# Mutating a minibinder against a cupin barrel protein

The target was a Cupin 2 conserved barrel domain-containing protein from Streptophyta.

Target sequence: MASSDGKSDQQPENFRYYQIYASEDGTTHFKSCQMHGFELKKYAEDSQYQRSDFGGETTKLVFTELAPGLEQDLHCCPEVQFVVTLSGSWYVKTSDGTKHTFNPGDVLFQDNTKTSPASNKPQHYSGVVGDKPCQQMIVQISRTPEVDNPNPF

Starting binder: MIEKELYEYMKEQVRKHLGYEYTEEQLQRMFKNMLLQYKLLDDEEKMAKFLEEFRNMTAEEIENLFFLQ

Co-folded model of the target and the binder:
């Protein structure tokens, strides 16, 4: 389906984010994504590309630190959320067997929650990489979790 | 003995609030993670203080002890 061609020409080229998503059967998958849907808007007396609609409102902002040595068994993420890695590194291993390490500057979107409509709870492993703590900002949003929806933004 | 009390309480709360059946191996790993995260290893005084705080936590707070990602 064609988008607005004018808006397509005005998108940031390399606005990368990562995603953990569930298929209908509850298997979790990893995807490297490019964010789209930006609009050029006046902001603070100048214009900036902005994407601000993610299908829900911000419900919680958390800053957290994971200790070196953490190795978390299969679990769902607690809410639909973005996880921004600020310092150190951590990994996720999805139930399809894919493993990815997140480094400072990486943005992860995940909606594999306990309330997912998947037939089985969509779970992943996670933990800290290396001997330094991993510091993160987490933004939880009220978006309804979905299945089979890679690269939703 | 405080470590054993803390472990048994953690297992009780995890089973009650997280709604998943965990193996003993998984529970032990969760316990190790908690000790690392909250700097409780080999410190009975800190464990006792943490256990008292743990007993006063809400269900949401208990869920957030283990998995934020």
């Amino acid at each position: 389906m064609a988008s607005s061609d004018g808006k397509s020409d005005q998108q940031p080229e390399n606005f990368r984010y990562y995603q953990i998503y569930a298929s209908e059967d509850g298997t979790t998958h990893f995807k490297s994504c490019q964010m789209h849907g930006f609009e050029l808007k006046k902001y603070a007396e100048d214009s900036q590309y902005q994407r601000s609609d993610f299908g829900g409102e911000t419900t919680k902002l958390v800053f957290t630190e994971l200790a070196p040595g953490l190795e978390q068994d299969l679990h769902c993420c607690p809410e639909v959320q973005f996880v921004v890695t600020l310092s150190g590194s951590w990994y996720v291993k999805t139930s399809d067997g894919t493993k990815h390490t997140f480094n400072p500057g990486d943005v992860l979107f995940q909606d594999n929650t306990k309330t997912s409509p998947a037939s089985n709870k969509p779970q992943h492993y996670s933990g800290v990489v290396g001997d330094k703590p991993c510091q993160q900002m987490i933004v939880q949003i009220s978006r309804t979790p979905e299945v089979d929806n890679p690269n939703p933004f | 003995m405080i470590e054993k009390e803390l472990y048994e309480y953690m297992k009780e709360q995890v089973r009650k609030h997280l709604g998943y059946e965990y193996t003993e191996e998984q529970l032990q790993r969760m316990f190790k993670n908690m000790l690392l995260q909250y700097k409780l290893l080999d410190d009975e005084e800190k464990m006792a203080k943490f256990l008292e705080e743990f007993r006063n936590m809400t269900a949401e707070e208990i869920e957030n002890l283990f998995f934020l990602q």

Every structure and outcome here reflects how a prediction model saw the interface, and none was measured in a lab.

## The helical scaffold and helix 2

The first variant combined L18W in binder helix 1 with N64A in helix 4, and predicted affinity stayed about level. Neither position held a lasting contact with the target, before or after. The starting design remained the running best.

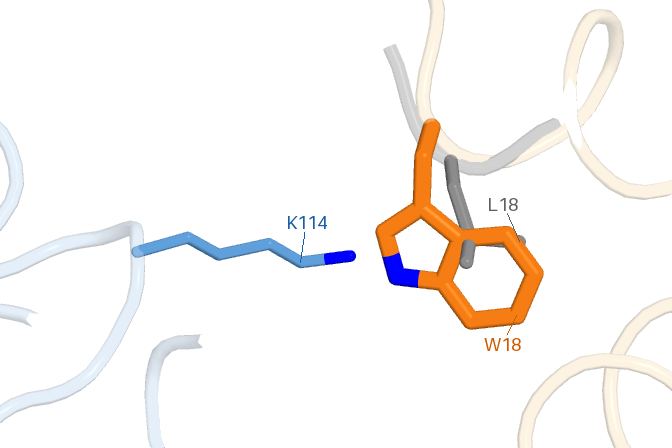
L18W near target K114, with the old side chain in gray, the new one in orange and the target in blue. Here and below, any dashes link polar atoms that lie close in one sampled model; the text follows the consensus of the predictions, so the two can differ.

L18W together with D42G, in a loop, and I62Q, in helix 4, was predicted to boost binding. None of these residues engaged the target in either form, although binder Q37 now rested against target L70. The effect may have been indirect, and no single mutation could be credited. All three were carried forward.

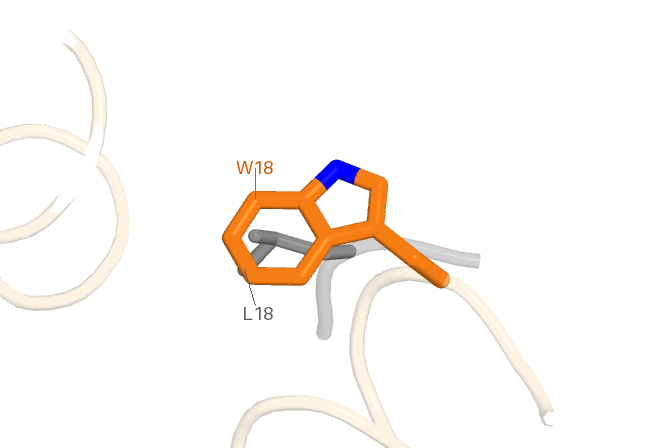
L18W, with the old binder laid onto the new pose and no target residue close enough to draw.

With L36I alone, predicted affinity rose, making this the running best. On helix 2, the leucine had lain against target G69, while the isoleucine reached both G69 and L70. Isoleucine is just as nonpolar but branches closer to the backbone, a shape that probably fitted better against this target loop and its leucine.

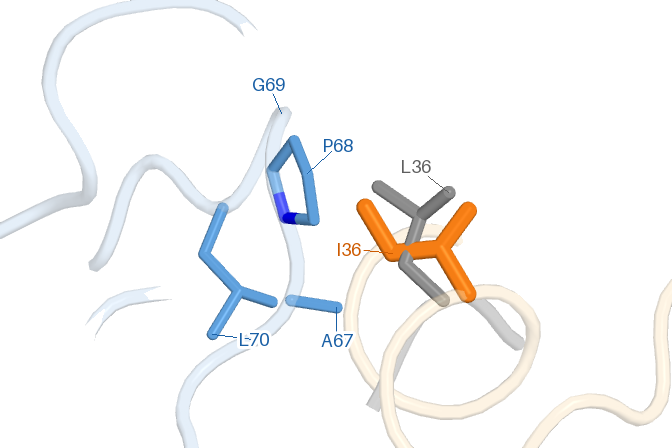
L36I beside target A67, P68, G69 and L70.

## The acidic contacts and the helices around them

E21D plus E63T was expected to hurt badly. Binder E21, in a loop, had formed a salt bridge with target K121 and a hydrogen bond with Q123. The shorter aspartate kept the bridge but lost the hydrogen bond. On helix 4, neutral threonine gave up the salt bridge from E63 to target K114. Glutamate's reach and charge plausibly mattered, though the two losses could not be weighed separately.

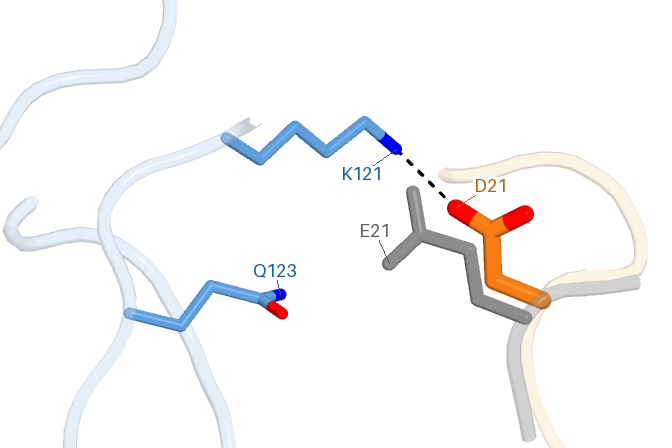
E21D with target K121 and Q123.

Q13A, in helix 1, sharply diminished predicted binding. Neither side chain engaged the target, but other contacts shifted. Binder E21 lost its bridge to target K121 and the binder's terminal Q69 came away from target I138, while binder Q37 gained contact with target L66. Q13 may have helped position the neighboring loop that carried E21.

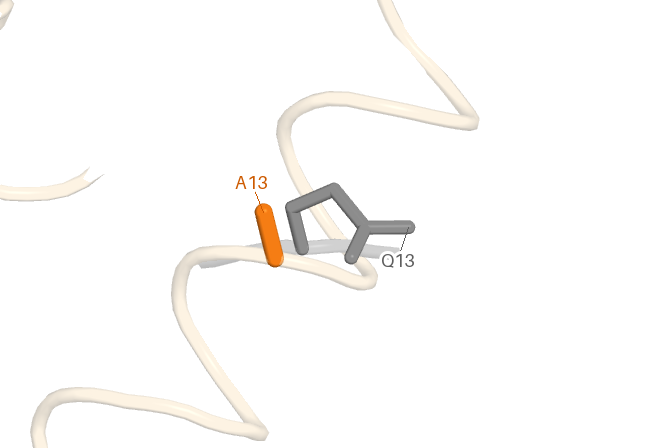
Q13A, with no target residue near enough to show.

A variant carrying M30V, M34V and N64A was far less likely to bind, by the model. The helix 2 methionines had no regular contact with the target, and N64 had only grazed target K60 and P78. Even so, the interface rearranged. Binder E21 lost target K121, and binder F66 and F67 lost target Q72, while binder Y20 and L68 found new contacts around target H75. N64A had appeared in a neutral variant earlier, so suspicion fell on the valines, which are smaller than methionine and less favorable in helices.

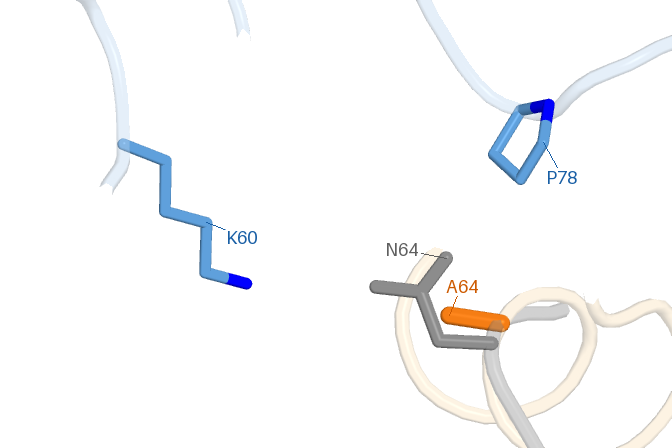
N64A next to target K60 and P78.

The combination of E21D, M34A and E53D underperformed heavily in silico. The model could not place this binder reliably, so the fate of E21's links to target K121 and Q123 was unreadable. M34 and E53, the latter in helix 3, had not been interface residues. Both E21D and a smaller residue at 34 had featured in earlier large drops, but neither had been tested alone.

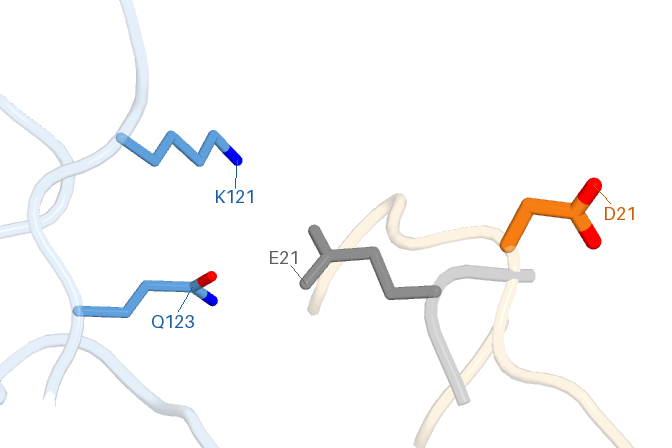
E21D, shown with target K121 and Q123.

E8D left predicted affinity essentially unchanged and was not kept. This helix 1 position stayed off the interface and kept its charge. A salt bridge appeared between binder E60 and target K60, with no evident benefit.

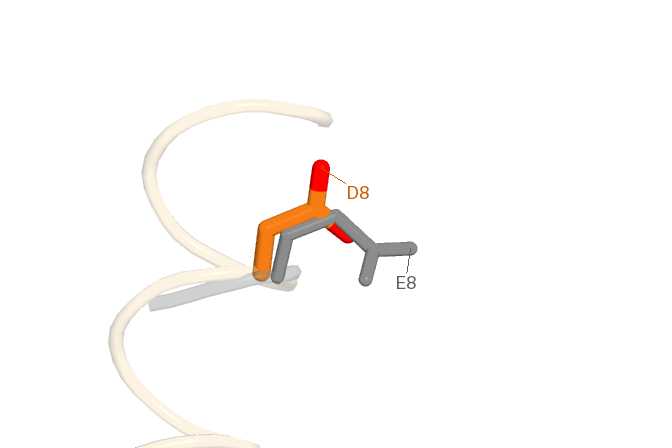
E8D, with no target residue within drawing range.

## Helix 2 and the C-terminal tail

Predicted affinity fell steeply with I36K, Q37H and Q69N, and no trustworthy docking remained. Binder I36 had covered target G69 and L70. Binder Q37 had also touched L70 while hydrogen-bonding to the backbone of target E65 and A67. Binder Q69 had nestled among target L66, V83, W90, Q136 and I138, hydrogen-bonding to Q136 and, through its backbone, to Q110 and H124.

Each mutation had a plausible cost. Lysine brought charge to a nonpolar contact, histidine replaced a flexible amide with a ring, and asparagine shortened the reach into the pocket.

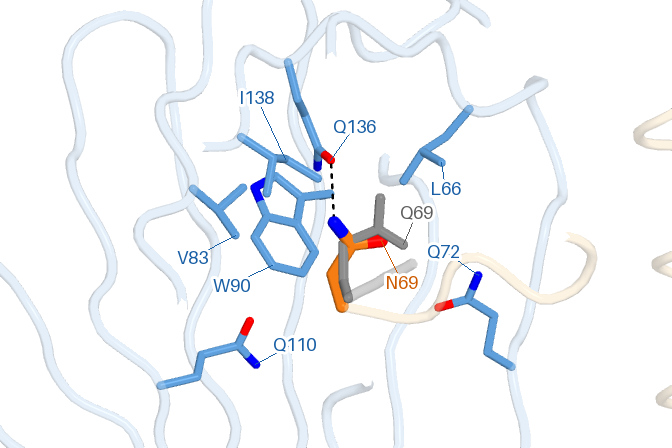
Q69N among target L66, Q72, V83, W90, Q110, Q136 and I138.

R29Q with F67Q was likewise predicted to diminish binding severely, leaving the pose uncertain. On helix 2, R29 had formed a salt bridge with target D73, and in the tail F67 had leaned against target Q72 and H75. Glutamine offers neither a positive charge nor an aromatic face, so either mutation, or both, could have been responsible.

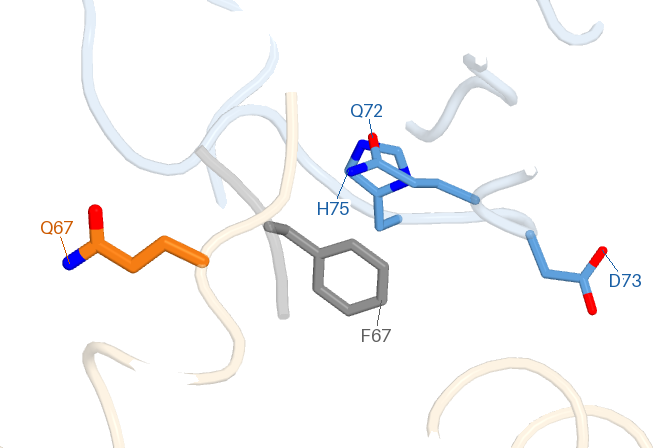
F67Q alongside target Q72, D73 and H75.

L27V and F66L together outperformed the running best in silico, and both were kept. Position 27, in helix 2, stayed clear of the target. At the end of helix 4, F66 had made a backbone hydrogen bond to target Q72, which the leucine only brushed.

The tail also settled differently. Binder L68 gained contact with target L66 and formed backbone hydrogen bonds to target Q72 and H75, giving up its bond to Q81. Binder Q69 lost its backbone bond to target Q110 and its close fit against Q136. The smaller residue at 66 may have let the tail sit more comfortably, although L27V could also have contributed.

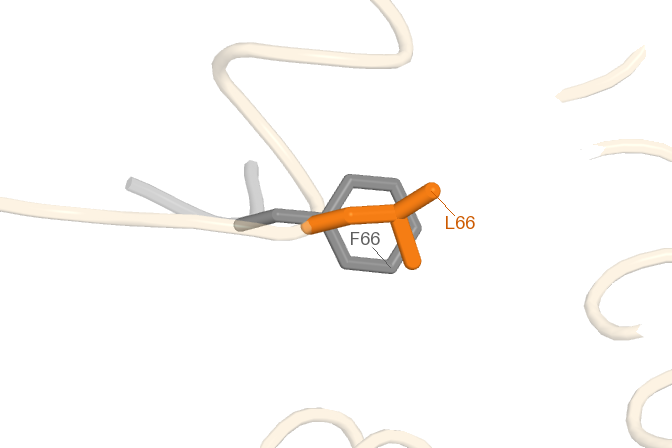
F66L, with no target residue close enough to appear.

## The N-terminus and the tail's surroundings

M1S, K4E and Y7I, at the N-terminus and in helix 1, caused a large fall in predicted affinity. None of these positions engaged the target, yet binder Y22 lost its hydrogen bond to the backbone of target L74, and binder F67 slipped off target Q72. Altered packing within the binder was a possible cause, but the contacts did not establish one.

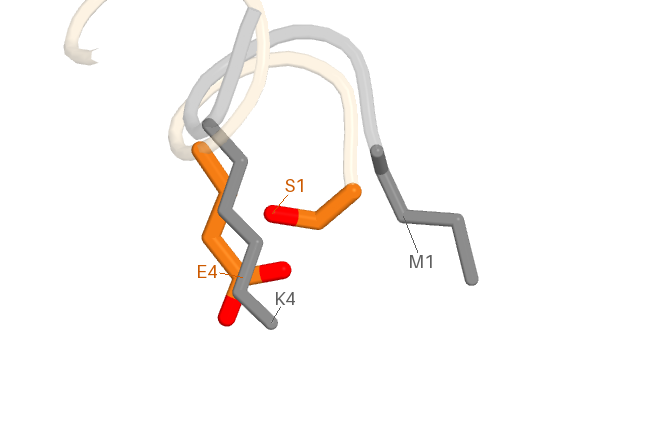
M1S and K4E, with no target residue nearby to draw.

The model judged a variant with E21M, E63Y and L68F much less likely to bind. Methionine dropped the salt bridge to target K121. Tyrosine lay against target K114 and hydrogen-bonded to the backbone of C76, but could not replace the salt bridge from E63. Binder F68 kept the leucine's contacts and spread onto target L70 and Q72, while binder F67 lost Q72 and binder Q37 picked up target L66. The added contact apparently did not make up for the lost charge pairs, or the larger ring crowded its neighbor.

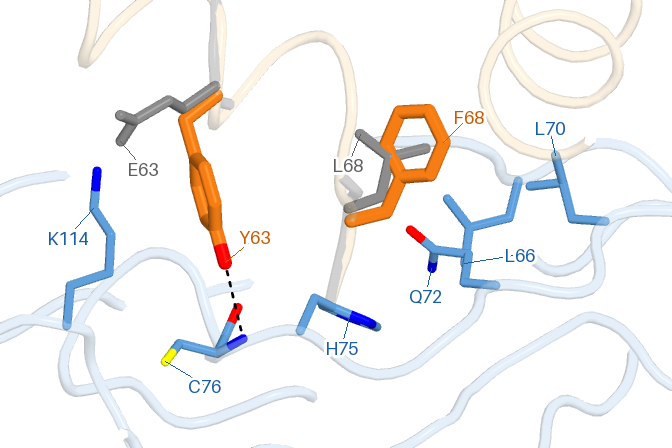
L68F and E63Y with target L66, L70, Q72, H75, C76 and K114.

## Helix 3 and the rest of the bundle

E53D and N56K in helix 3, combined with L65A in helix 4, made no appreciable difference to predicted binding. All three sites were off the interface before and after, and the running best stood.

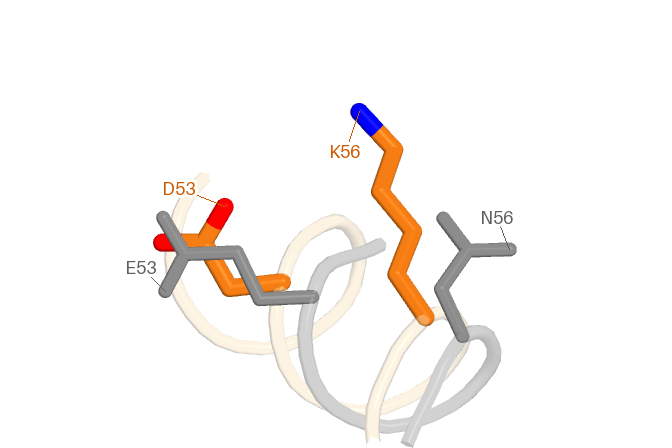
E53D and N56K, with no target residue in range.

F31G was expected to hurt a great deal. This helix 2 position did not engage the target, but binder L68 lost its backbone bond to target H75, while binder Q37 gained contact with target L66. Glycine removes the whole aromatic side chain and favors helices poorly, so it probably weakened the structure supporting the binding face.

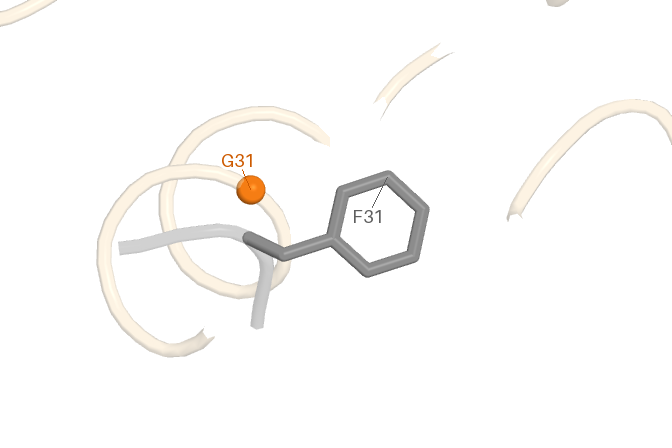
F31G, with no target residue close enough to show.

On its own, E53D neither helped nor hurt in silico, and it was not adopted. Both acids stayed away from the target. This suggested that the earlier large drop with E21D, M34A and E53D owed more to the other two mutations.

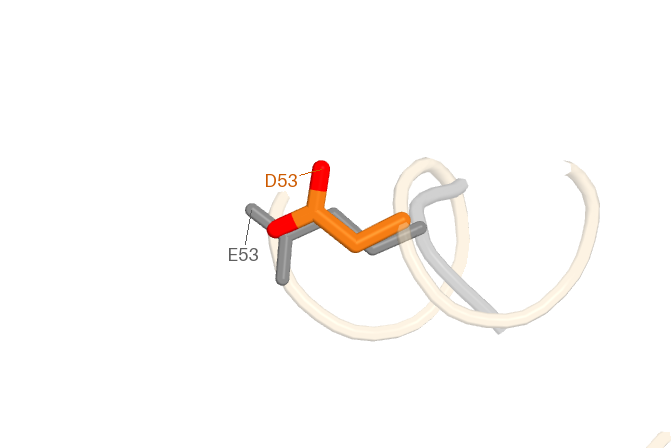
E53D, with no target residue near enough to draw.

## The terminal pocket and the end of helix 2

Q37F, F67Y and Q69I sent predicted affinity far down, and the model could not settle on a binding mode. Phenylalanine could not reproduce the hydrogen bonds from binder Q37 to the backbone of target E65 and A67. Tyrosine added a hydroxyl where binder F67 had met target Q72 and H75. Isoleucine might have suited target W90 and I138, but it lacked the amide that had linked binder Q69 to target Q136. Losing the two amides was a reasonable, though untested, explanation.

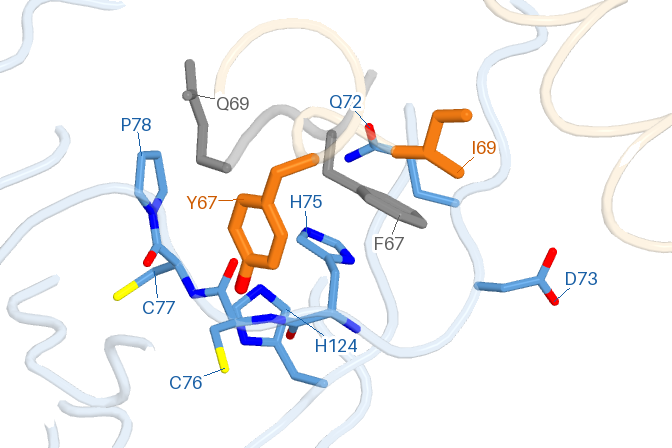
Q69I and F67Y, with the variant laid onto the earlier design's pose, near target Q72, D73, H75, C76, C77, P78 and H124.

Y38H, in helix 2, was predicted to diminish binding and was not kept. Neither ring held a contact with the target, so the interface offered no direct explanation.

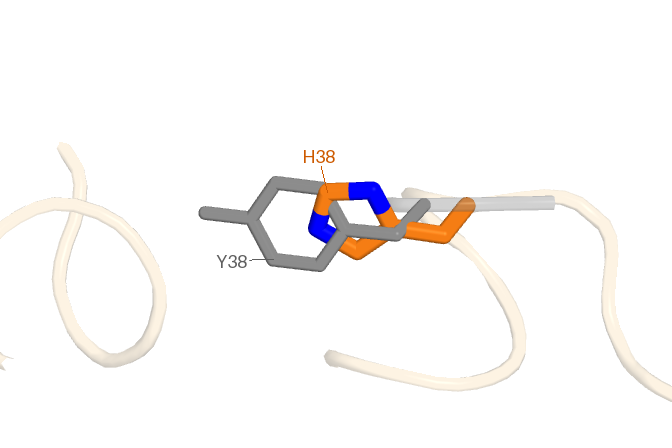
Y38H, with no target residue close enough to display.

## What the target wants from a binder

The overall best design carried L18W, L27V, L36I, D42G, I62Q and F66L. It was predicted to bind far better than the start, and the model was confident of its interface.

Final binder: MIEKELYEYMKEQVRKHWGYEYTEEQVQRMFKNMLIQYKLLGDEEKMAKFLEEFRNMTAEEQENLLFLQ

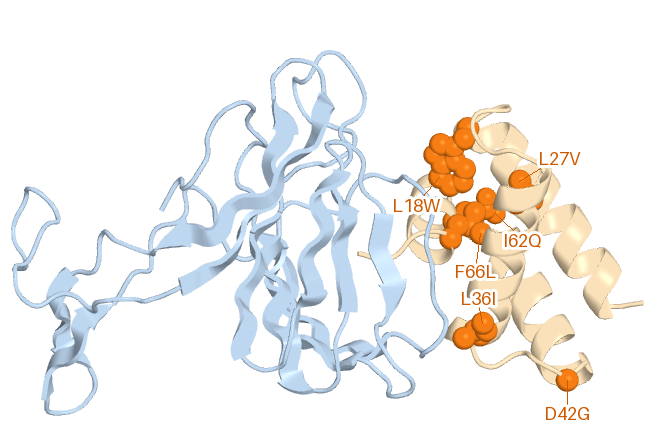
The final complex, with the target in pale blue, the binder in pale orange and side chains that differ from the start as orange spheres.

Along binder helix 2, the predictions favored arginine at 29 opposite target D73, and amides at 33 and 37 that could hydrogen-bond to the target's backbone while lying against L70. Isoleucine beat leucine at 36, the only gain traced to a single mutation.

In the binder's tail, they favored leucine at 66, at least alongside valine at 27, then phenylalanine at 67 against target Q72 and H75, and leucine at 68 against target L66. Glutamine at 69 combined contact with target W90 and I138 with a hydrogen bond to Q136, and the tail's backbone bonded to target Q72, H75, H124 and S126. Glutamates at binder 21 and 63 paired with target K121 and K114.

The predictions argued against shortening or neutralizing those glutamates and against replacing binder R29, Q37, F67 or Q69, although these were only tested in combinations. They also warned against treating residues outside the interface as free to change: stripping the side chain from binder Q13 or F31 alone was enough for a large loss in predicted binding.